A binder for the DUF3024 domain-containing protein of Candidatus Komeilibacteria had to solve a problem of mixed chemistry: covering leucine, isoleucine and phenylalanine side chains while accommodating the charged groups around them. The candidate was a 75-residue minibinder that met this surface with its second and third helices and a trailing loop. All structures and binding effects described here came from computation, not experiment.

Target: MTQDRWSEVKQLIRDSFTVLEEYEEQLDPGHAEVVEFETPQGILKASFNRQPKVEGKKTLYSHRSGGSVRVDYTYSETDEVSYFTIDRWDDASEQWIPVDANGLF

Starting binder: SEEEKRRAVRRAEKRFKRLRREGMGIVEANRVFLEALRQAGIEKGTPEHLRAIALNFRYILRDMYKDNPEFRRRQ

Co-folded model of the target and the binder:
Amino acid sequence: MTQDRWSEVKQLIRDSFTVLEEYEEQLDPGHAEVVEFETPQGILKASFNRQPKVEGKKTLYSHRSGGSVRVDYTYSETDEVSYFTIDRWDDASEQWIPVDANGLF
Amino acid sequence: SEEEKRRAVRRAEKRFKRLRREGMGIVEANRVFLEALRQAGIEKGTPEHLRAIALNFRYILRDMYKDNPEFRRRQ
């Protein structure tokens, strides 16, 4: 998704729904622009996510009894991926649940 | 009547889709859709109004997913 397309999505949301909040969120790594708005299915969160491209990974093994594995990611300093996500606020679990267009309304 | 409002919504949706196929920008086409709802007496803040715009927004998102494969749920 491009920045221009995201600008259009934000304007569609502002024109159509009541916007509750707009803010930036830090990802690990990267960041997102977020718009929260009201719909008949509750509160939705639309996010334009930007993260550095993953270039590699390193698997670290624990020497402790029982063993554990940790994965460290190496990120591009220049290349970025951007993508759109939609989440719905779930009152029962008090968390955001991922949704797609087919699951809305 | 409720039936008349439902028919007006379906007409507005069909017009939105046609305008998009003809090359109108998505923001402009959505504004035409919202005006058609107003002219049909479907008032802002009512459940009918919100349902109509939410359904059209769902169509917009599905259209965007087809044209942009990097659209996805959170990983």

Each step made one or more substitutions in the template, the best binder so far, and was judged against it.

The first step changed Leu34 to Val in the second helix, where the leucine rested against the target's Asp15. The modelled interface deteriorated sharply, and no reliable bound arrangement emerged. Valine is shorter and less suited to helices, so it may have compromised both reach and local structure.

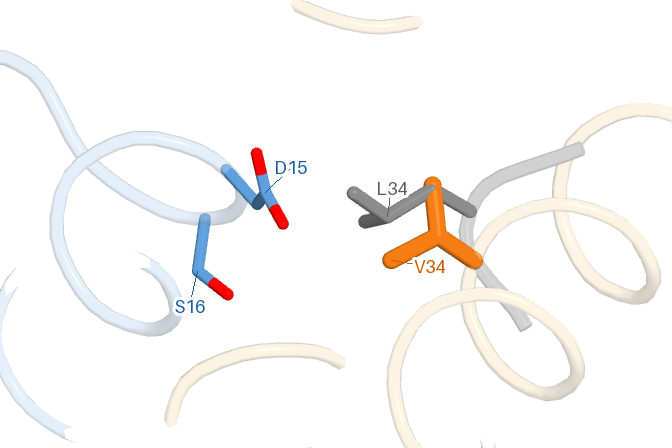
Leu34 to Val near the target's Asp15 and Ser16, with the old side chain gray, the new one orange and target residues blue. These views use one predicted model apiece and draw its polar contacts as dashes; the text follows the consensus of the predictions, so the two can differ.

The next step combined Leu34 to Arg with two third-helix substitutions, Leu50 to Tyr and Ile53 to Leu. On the target, Leu34 had touched Asp15, Leu50 had met Phe17 and Pro40, and Ile53 had met Ser16 and Phe17. This variant came out far behind in the prediction. It could not be placed with confidence, leaving no contacts to explain the loss.

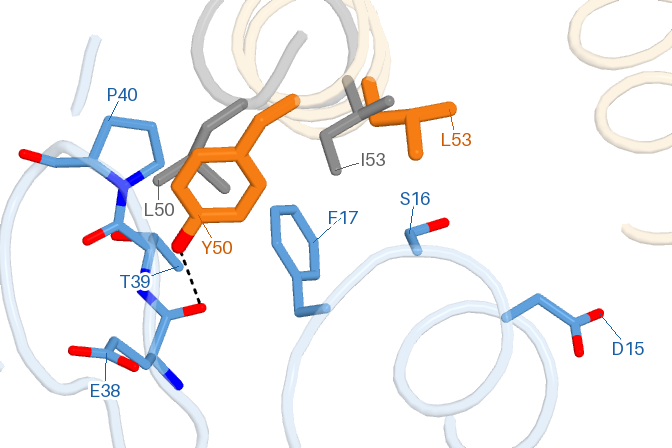
Leu50 to Tyr and Ile53 to Leu beside the target's Ser16, Phe17 and Pro40.

Val27 to Asn was then paired with Arg58 to Asn. The valine lay against the target's Glu8 and Gln11, while the arginine hydrogen-bonded to the target backbone at Leu104 and Phe105. The modelled interaction got weaker. Asn27 gained backbone hydrogen bonds to the target's Glu8 and Leu12, but Asn58 merely touched Phe105, probably being too short to replace arginine's bonds. Either substitution could have been responsible.

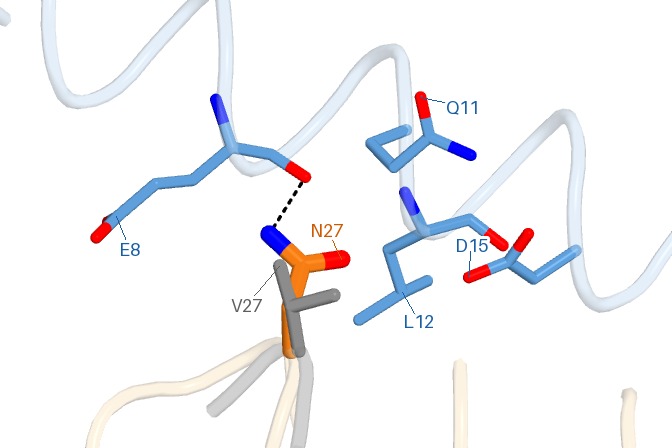
Val27 to Asn among the target's Glu8, Gln11, Leu12 and Asp15.

Ala54 to Glu altered a third-helix residue nestled against the target's Pro40 and Phe105. The predicted effect was negative. Glutamate hydrogen-bonded to the target's Gln41 but lost Pro40, and the binder's Arg58 and Arg62 each gave up a hydrogen bond. A charge probably fitted poorly among these nonpolar rings.

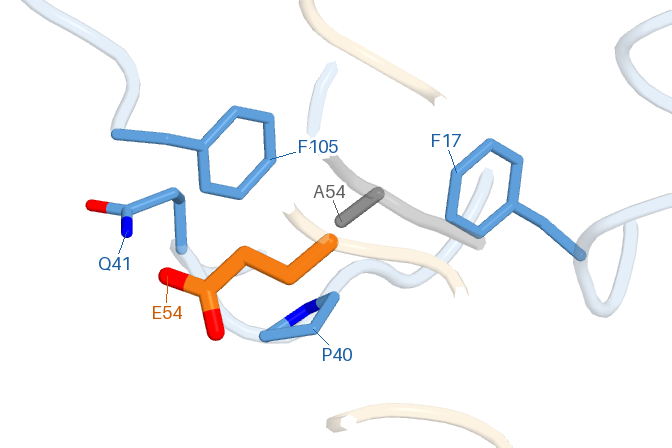
Ala54 to Glu near the target's Pro40, Gln41 and Phe105.

Leu50 to Trp enlarged the side chain lying over the target's Phe17 and Pro40. The modelled interface was essentially unchanged. Tryptophan kept both partners and added Thr39, while the binder's Ala54 lost Pro40, suggesting that extra bulk only redistributed the packing.

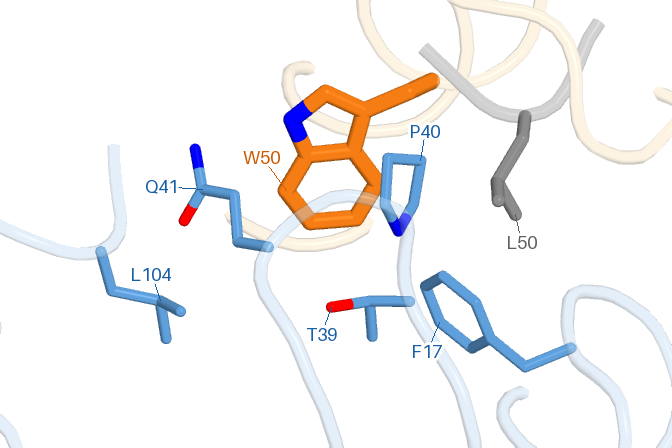
Leu50 to Trp beside the target's Phe17, Thr39 and Pro40.

Arg31 to Thr, in the second helix, came with Glu70 to Leu in the loop. Arg31 formed a salt bridge with the target's Asp15, whereas Glu70 only grazed its Met1, Ser82 and Tyr83. The pair came out behind in the prediction. Neither new residue held a lasting contact, and the missing salt bridge was the likelier, though unproven, cause.

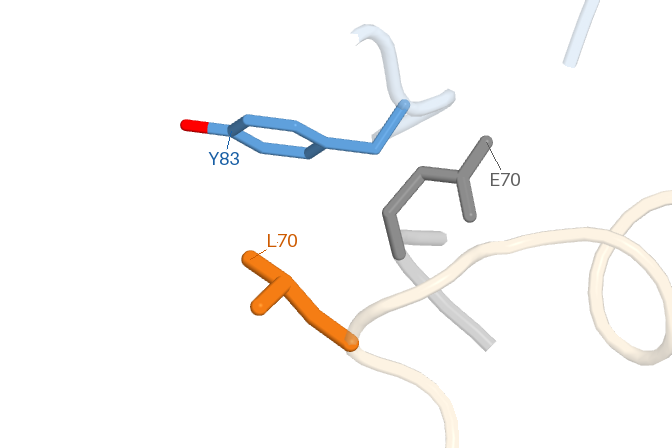
Glu70 to Leu near the target's Tyr83, with the old binder overlaid on the new pose.

Ile53 to Leu was next made alone, at the position touching the target's Ser16 and Phe17. The modelled interaction weakened. Leucine retained only Ser16, and the binder's Leu50 also slipped off Phe17. Since these isomers are similarly hydrophobic, shape was the likely problem.

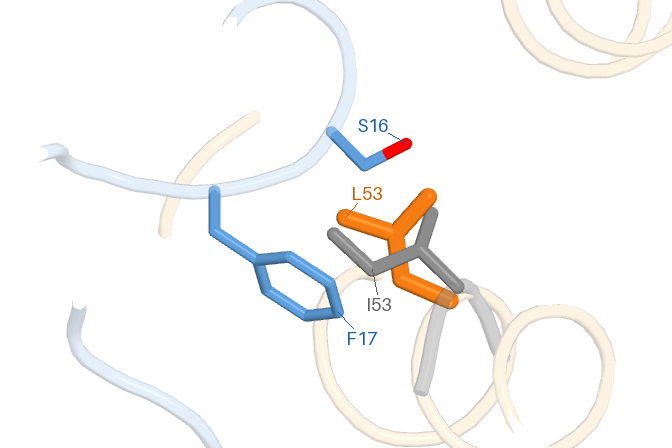
Ile53 to Leu next to the target's Ser16 and Phe17.

Three loop substitutions followed: Glu70 to Asp, Arg72 to Tyr and Arg74 to Asn. Glu70 was marginal, Arg72 leaned on the target's Tyr83, and Arg74 touched its Thr85 and paired with its Asp87. The prediction stayed about level. Tyr72 kept Tyr83, the salt bridge disappeared, and the binder's Asn68 found the backbone of the target's Phe84, perhaps in compensation.

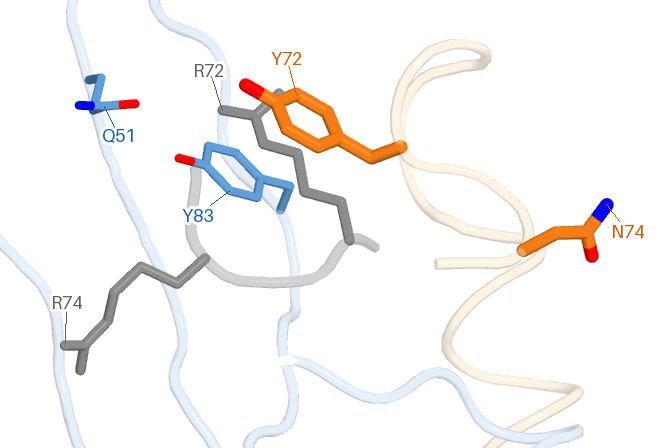
Arg74 to Asn and Arg72 to Tyr near the target's Gln51 and Tyr83, with the old binder overlaid on the new pose.

Ile53 to Asn placed a polar group where isoleucine met the target's Ser16 and Phe17. The predicted effect was neutral. Asparagine preserved both contacts and hydrogen-bonded to the serine, so this position apparently did not require a hydrophobic residue.

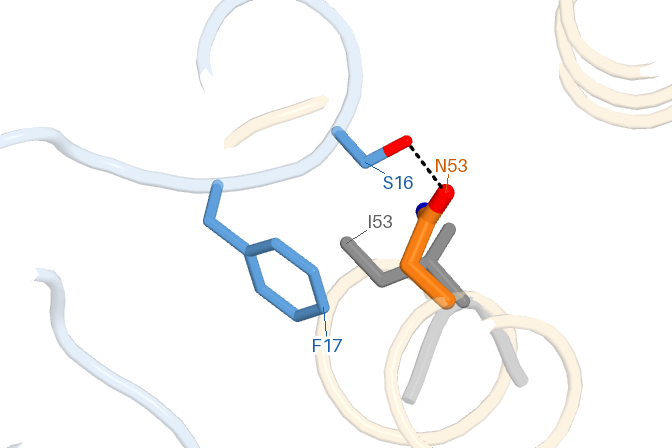
Ile53 to Asn alongside the target's Ser16 and Phe17.

Ala54 to Leu and Met64 to Lys changed two third-helix residues, the first touching the target's Pro40 and Phe105, the second its Arg5 and Val9. The modelled interface deteriorated. Leu54 traded Pro40 for Phe17, which the binder's Leu50 lost. Lys64 hydrogen-bonded to the backbone of the target's Arg5 but brought two positive charges together. Crowding, repulsion or both may have contributed.

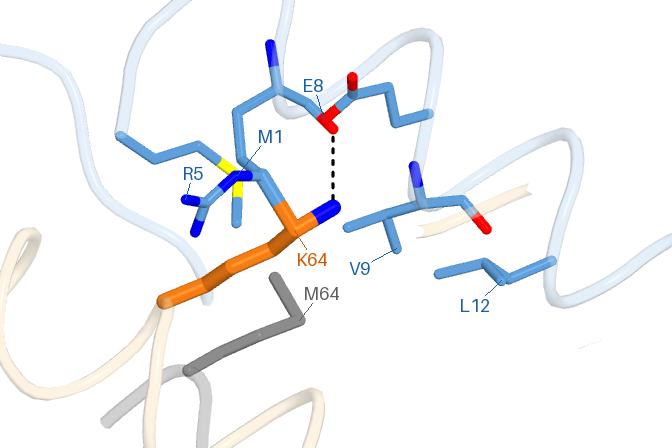
Met64 to Lys near the target's Met1, Arg5 and Val9.

Val27 to Thr, Asn30 to His and Ala54 to Ser were made together. On the target, Val27 contacted Glu8 and Gln11, Asn30 touched Leu12 and hydrogen-bonded to Ser16, and Ala54 met Pro40 and Phe105. The predicted effect was negative. His30 and Ser54 kept those partners, but Thr27 only brushed Glu8, and the binder's Arg31 and Leu34 both let go of Asp15. The second helix seemed to have loosened.

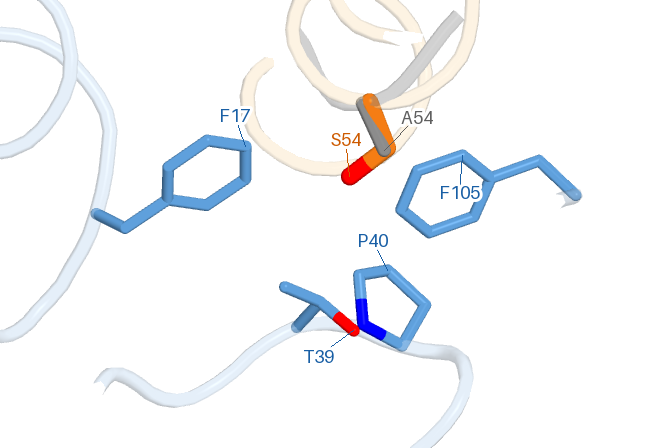
Ala54 to Ser by the target's Phe17, Pro40 and Phe105.

Arg73 to Asp and Arg74 to Ser replaced loop residues that touched the target's Asp100 and its Thr85 and Asp87, respectively. The modelled interaction became weaker. Neither replacement engaged the target, and the binder shifted position. Exchanging two positive charges for one negative charge near these aspartates was a plausible cause.

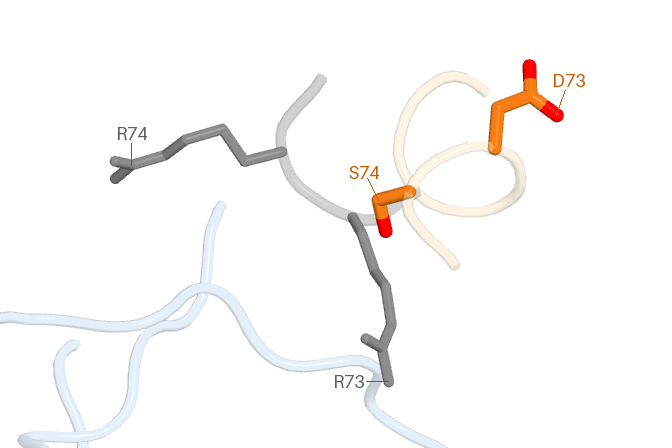
Arg74 to Ser and Arg73 to Asp, with the old binder overlaid on the new pose and no target residue near enough to draw.

Asp67 to Glu lengthened a third-helix residue that had no lasting target contact. The modelled interface improved, and this variant became the template. Glu67 formed a salt bridge with the target's Arg5, presumably because one extra methylene brought its carboxylate within reach. The gain came even though the binder's Arg74 lost its bridge to Asp87.

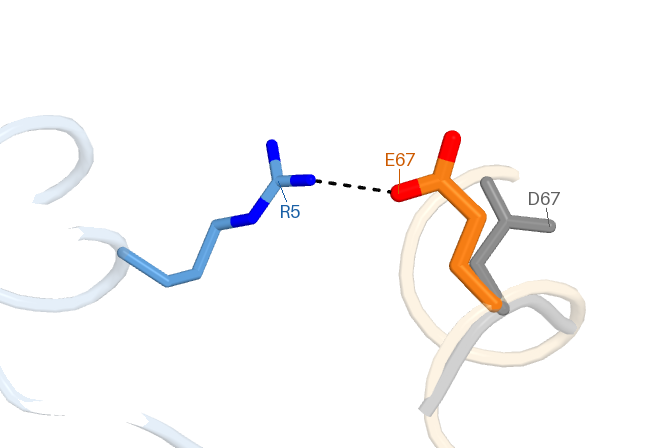
Asp67 to Glu beside the target's Arg5.

The following step made Leu50 to Phe, Ala54 to Val and Glu70 to Arg. Leu50 covered the target's Phe17 and Pro40, Ala54 met its Pro40 and Phe105, and Glu70 was free. The combination came out behind in the prediction. Arg70 reached the target's Tyr83 and Val54 kept both partners, but Phe50 lost Phe17. Enlarging two neighbors at once may have spoiled the fit.

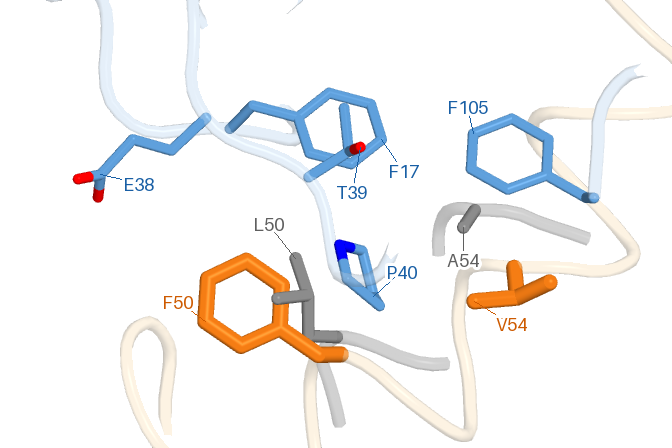
Leu50 to Phe and Ala54 to Val around the target's Phe17, Pro40 and Phe105.

Ile53 to Ala accompanied Arg72 to Phe. The isoleucine touched the target's Ser16 and Phe17, while the arginine had no persistent partner in this template. The modelled interaction got much stronger, and both substitutions were carried forward. Phe72 settled against the target's Phe84. Ala53 made only glancing contact, yet the binder's Ala54 now reached Phe17 and its Lys44 hydrogen-bonded to the backbone of Asp15. Closer seating of the helix and new aromatic packing were both plausible reasons, and this step could not separate them.

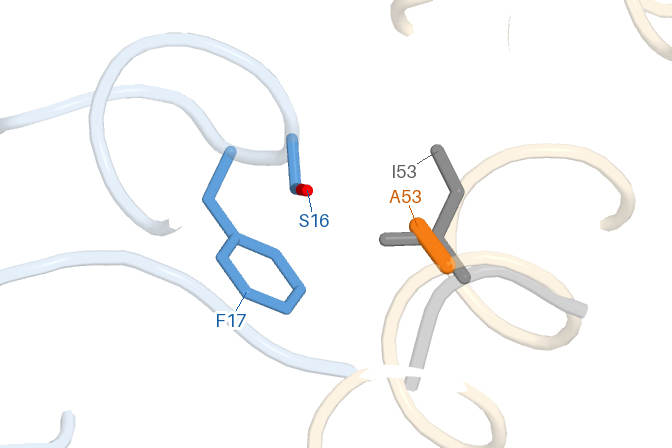
Ile53 to Ala facing the target's Ser16 and Phe17.

Leu50 to Ile reshaped a side chain that now spanned the target's Phe17, Thr39 and Pro40. The prediction hardly moved, so the template stayed. Isoleucine lost Phe17, but the binder's Ala53 picked it up, possibly offsetting the loss.

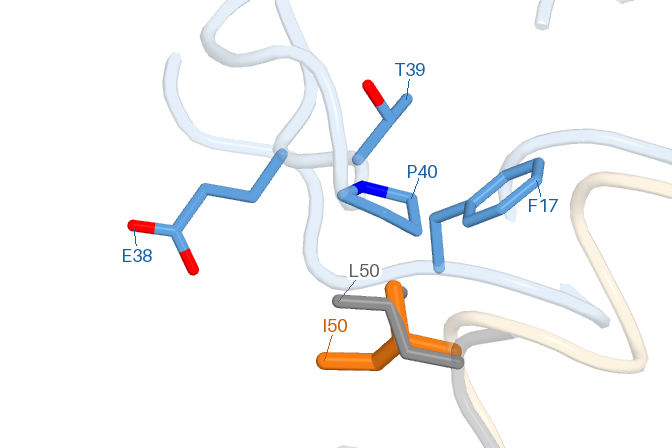
Leu50 to Ile near the target's Phe17, Thr39 and Pro40.

Glu70 to Gly removed a loop side chain that just skimmed the target's Ser82. The modelled interface held steady, and leaving glutamate in the template was no disadvantage. Glycine made the same faint contact, suggesting that the side chain contributed little.

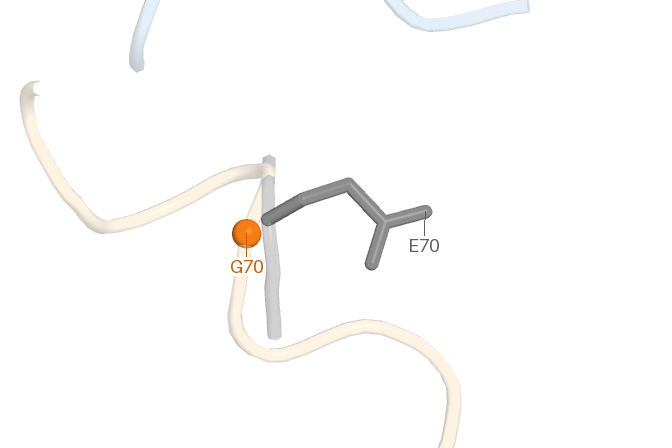
Glu70 to Gly, with no target residue close enough to show.

Glu3 to Arg, Ile26 to Val and Phe71 to Trp came next. Glu3, in the first helix, had no target partner, and Ile26, in the second, touched the target's Leu12. Phe71 lay among the target's Thr2, Arg5, Trp6, Val9, Phe48 and Phe84, sharing a backbone hydrogen bond with Phe84. The variant came out ahead in the prediction and became the template. Arg3 remained unengaged, Val26 added the target's Glu8, and the binder's Arg74 regained Asp87. Trp71 kept the backbone bond but otherwise touched only Met1 and Arg5, so the contacts did not clearly explain the gain.

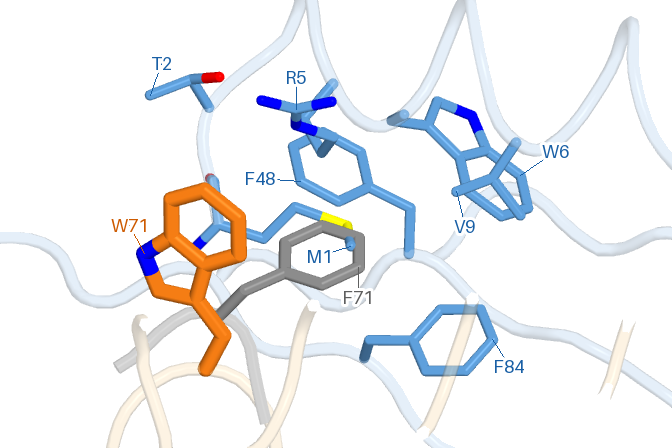
Phe71 to Trp amid the target's Met1, Arg5, Trp6, Val9 and Phe84.

Leu61 to Tyr enlarged a third-helix residue resting on the target's Phe84. The predicted effect was negligible, and leucine was retained. Tyrosine also reached the target's Ile86, Ala101 and Leu104, but the binder's Phe57 lost Leu12 and Phe37, so gains and losses may have cancelled.

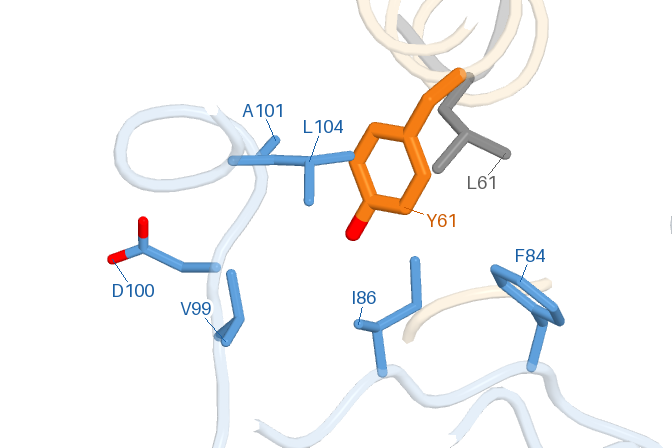
Leu61 to Tyr near the target's Phe84, Ile86, Ala101 and Leu104.

The best design carried Glu3 to Arg, Ile26 to Val, Ile53 to Ala, Asp67 to Glu, Phe71 to Trp and Arg72 to Phe. It came out far ahead of the start in the prediction, with a confidently modelled interface.

Final binder: SEREKRRAVRRAEKRFKRLRREGMGVVEANRVFLEALRQAGIEKGTPEHLRAAALNFRYILRDMYKENPEWFRRQ

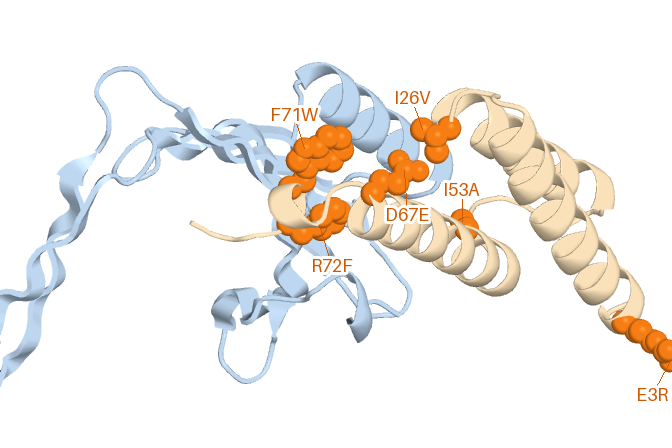
The final complex, with the target pale blue, the binder pale orange and side chains that differ from the start as orange spheres.

For this target, the predictions favored a nonpolar third-helix face: binder Leu50 and a small Ala54 around the target's Phe17 and Pro40, Phe57 over its Leu12, Ile13 and Phe37, and Leu61 on its Phe84. Binder Arg58 and Arg62 supplied hydrogen bonds to the target backbone. In the second helix, the predictions favored keeping Val27, Asn30 for the target's Ser16, and Arg31 and Leu34 for its Asp15. In the loop, they favored aromatics at binder positions 71 and 72 near the target's Phe84, with Arg74 facing its Asp87. Alanine at 53 belonged to the largest predicted gain, though it was never tested alone. Glutamate at 67 was the only substitution to help by itself, although its salt bridge was not among the final contacts.

The predictions argued against valine at binder position 34, leucine at 53 and glutamate at 54. Less certainly, because the substitutions came in groups, they disfavored any enlargement at 54, a positive charge at 64 beside the target's Arg5, and removing both loop arginines at 73 and 74. Extra bulk at 50 or 61 brought new contacts without any predicted benefit.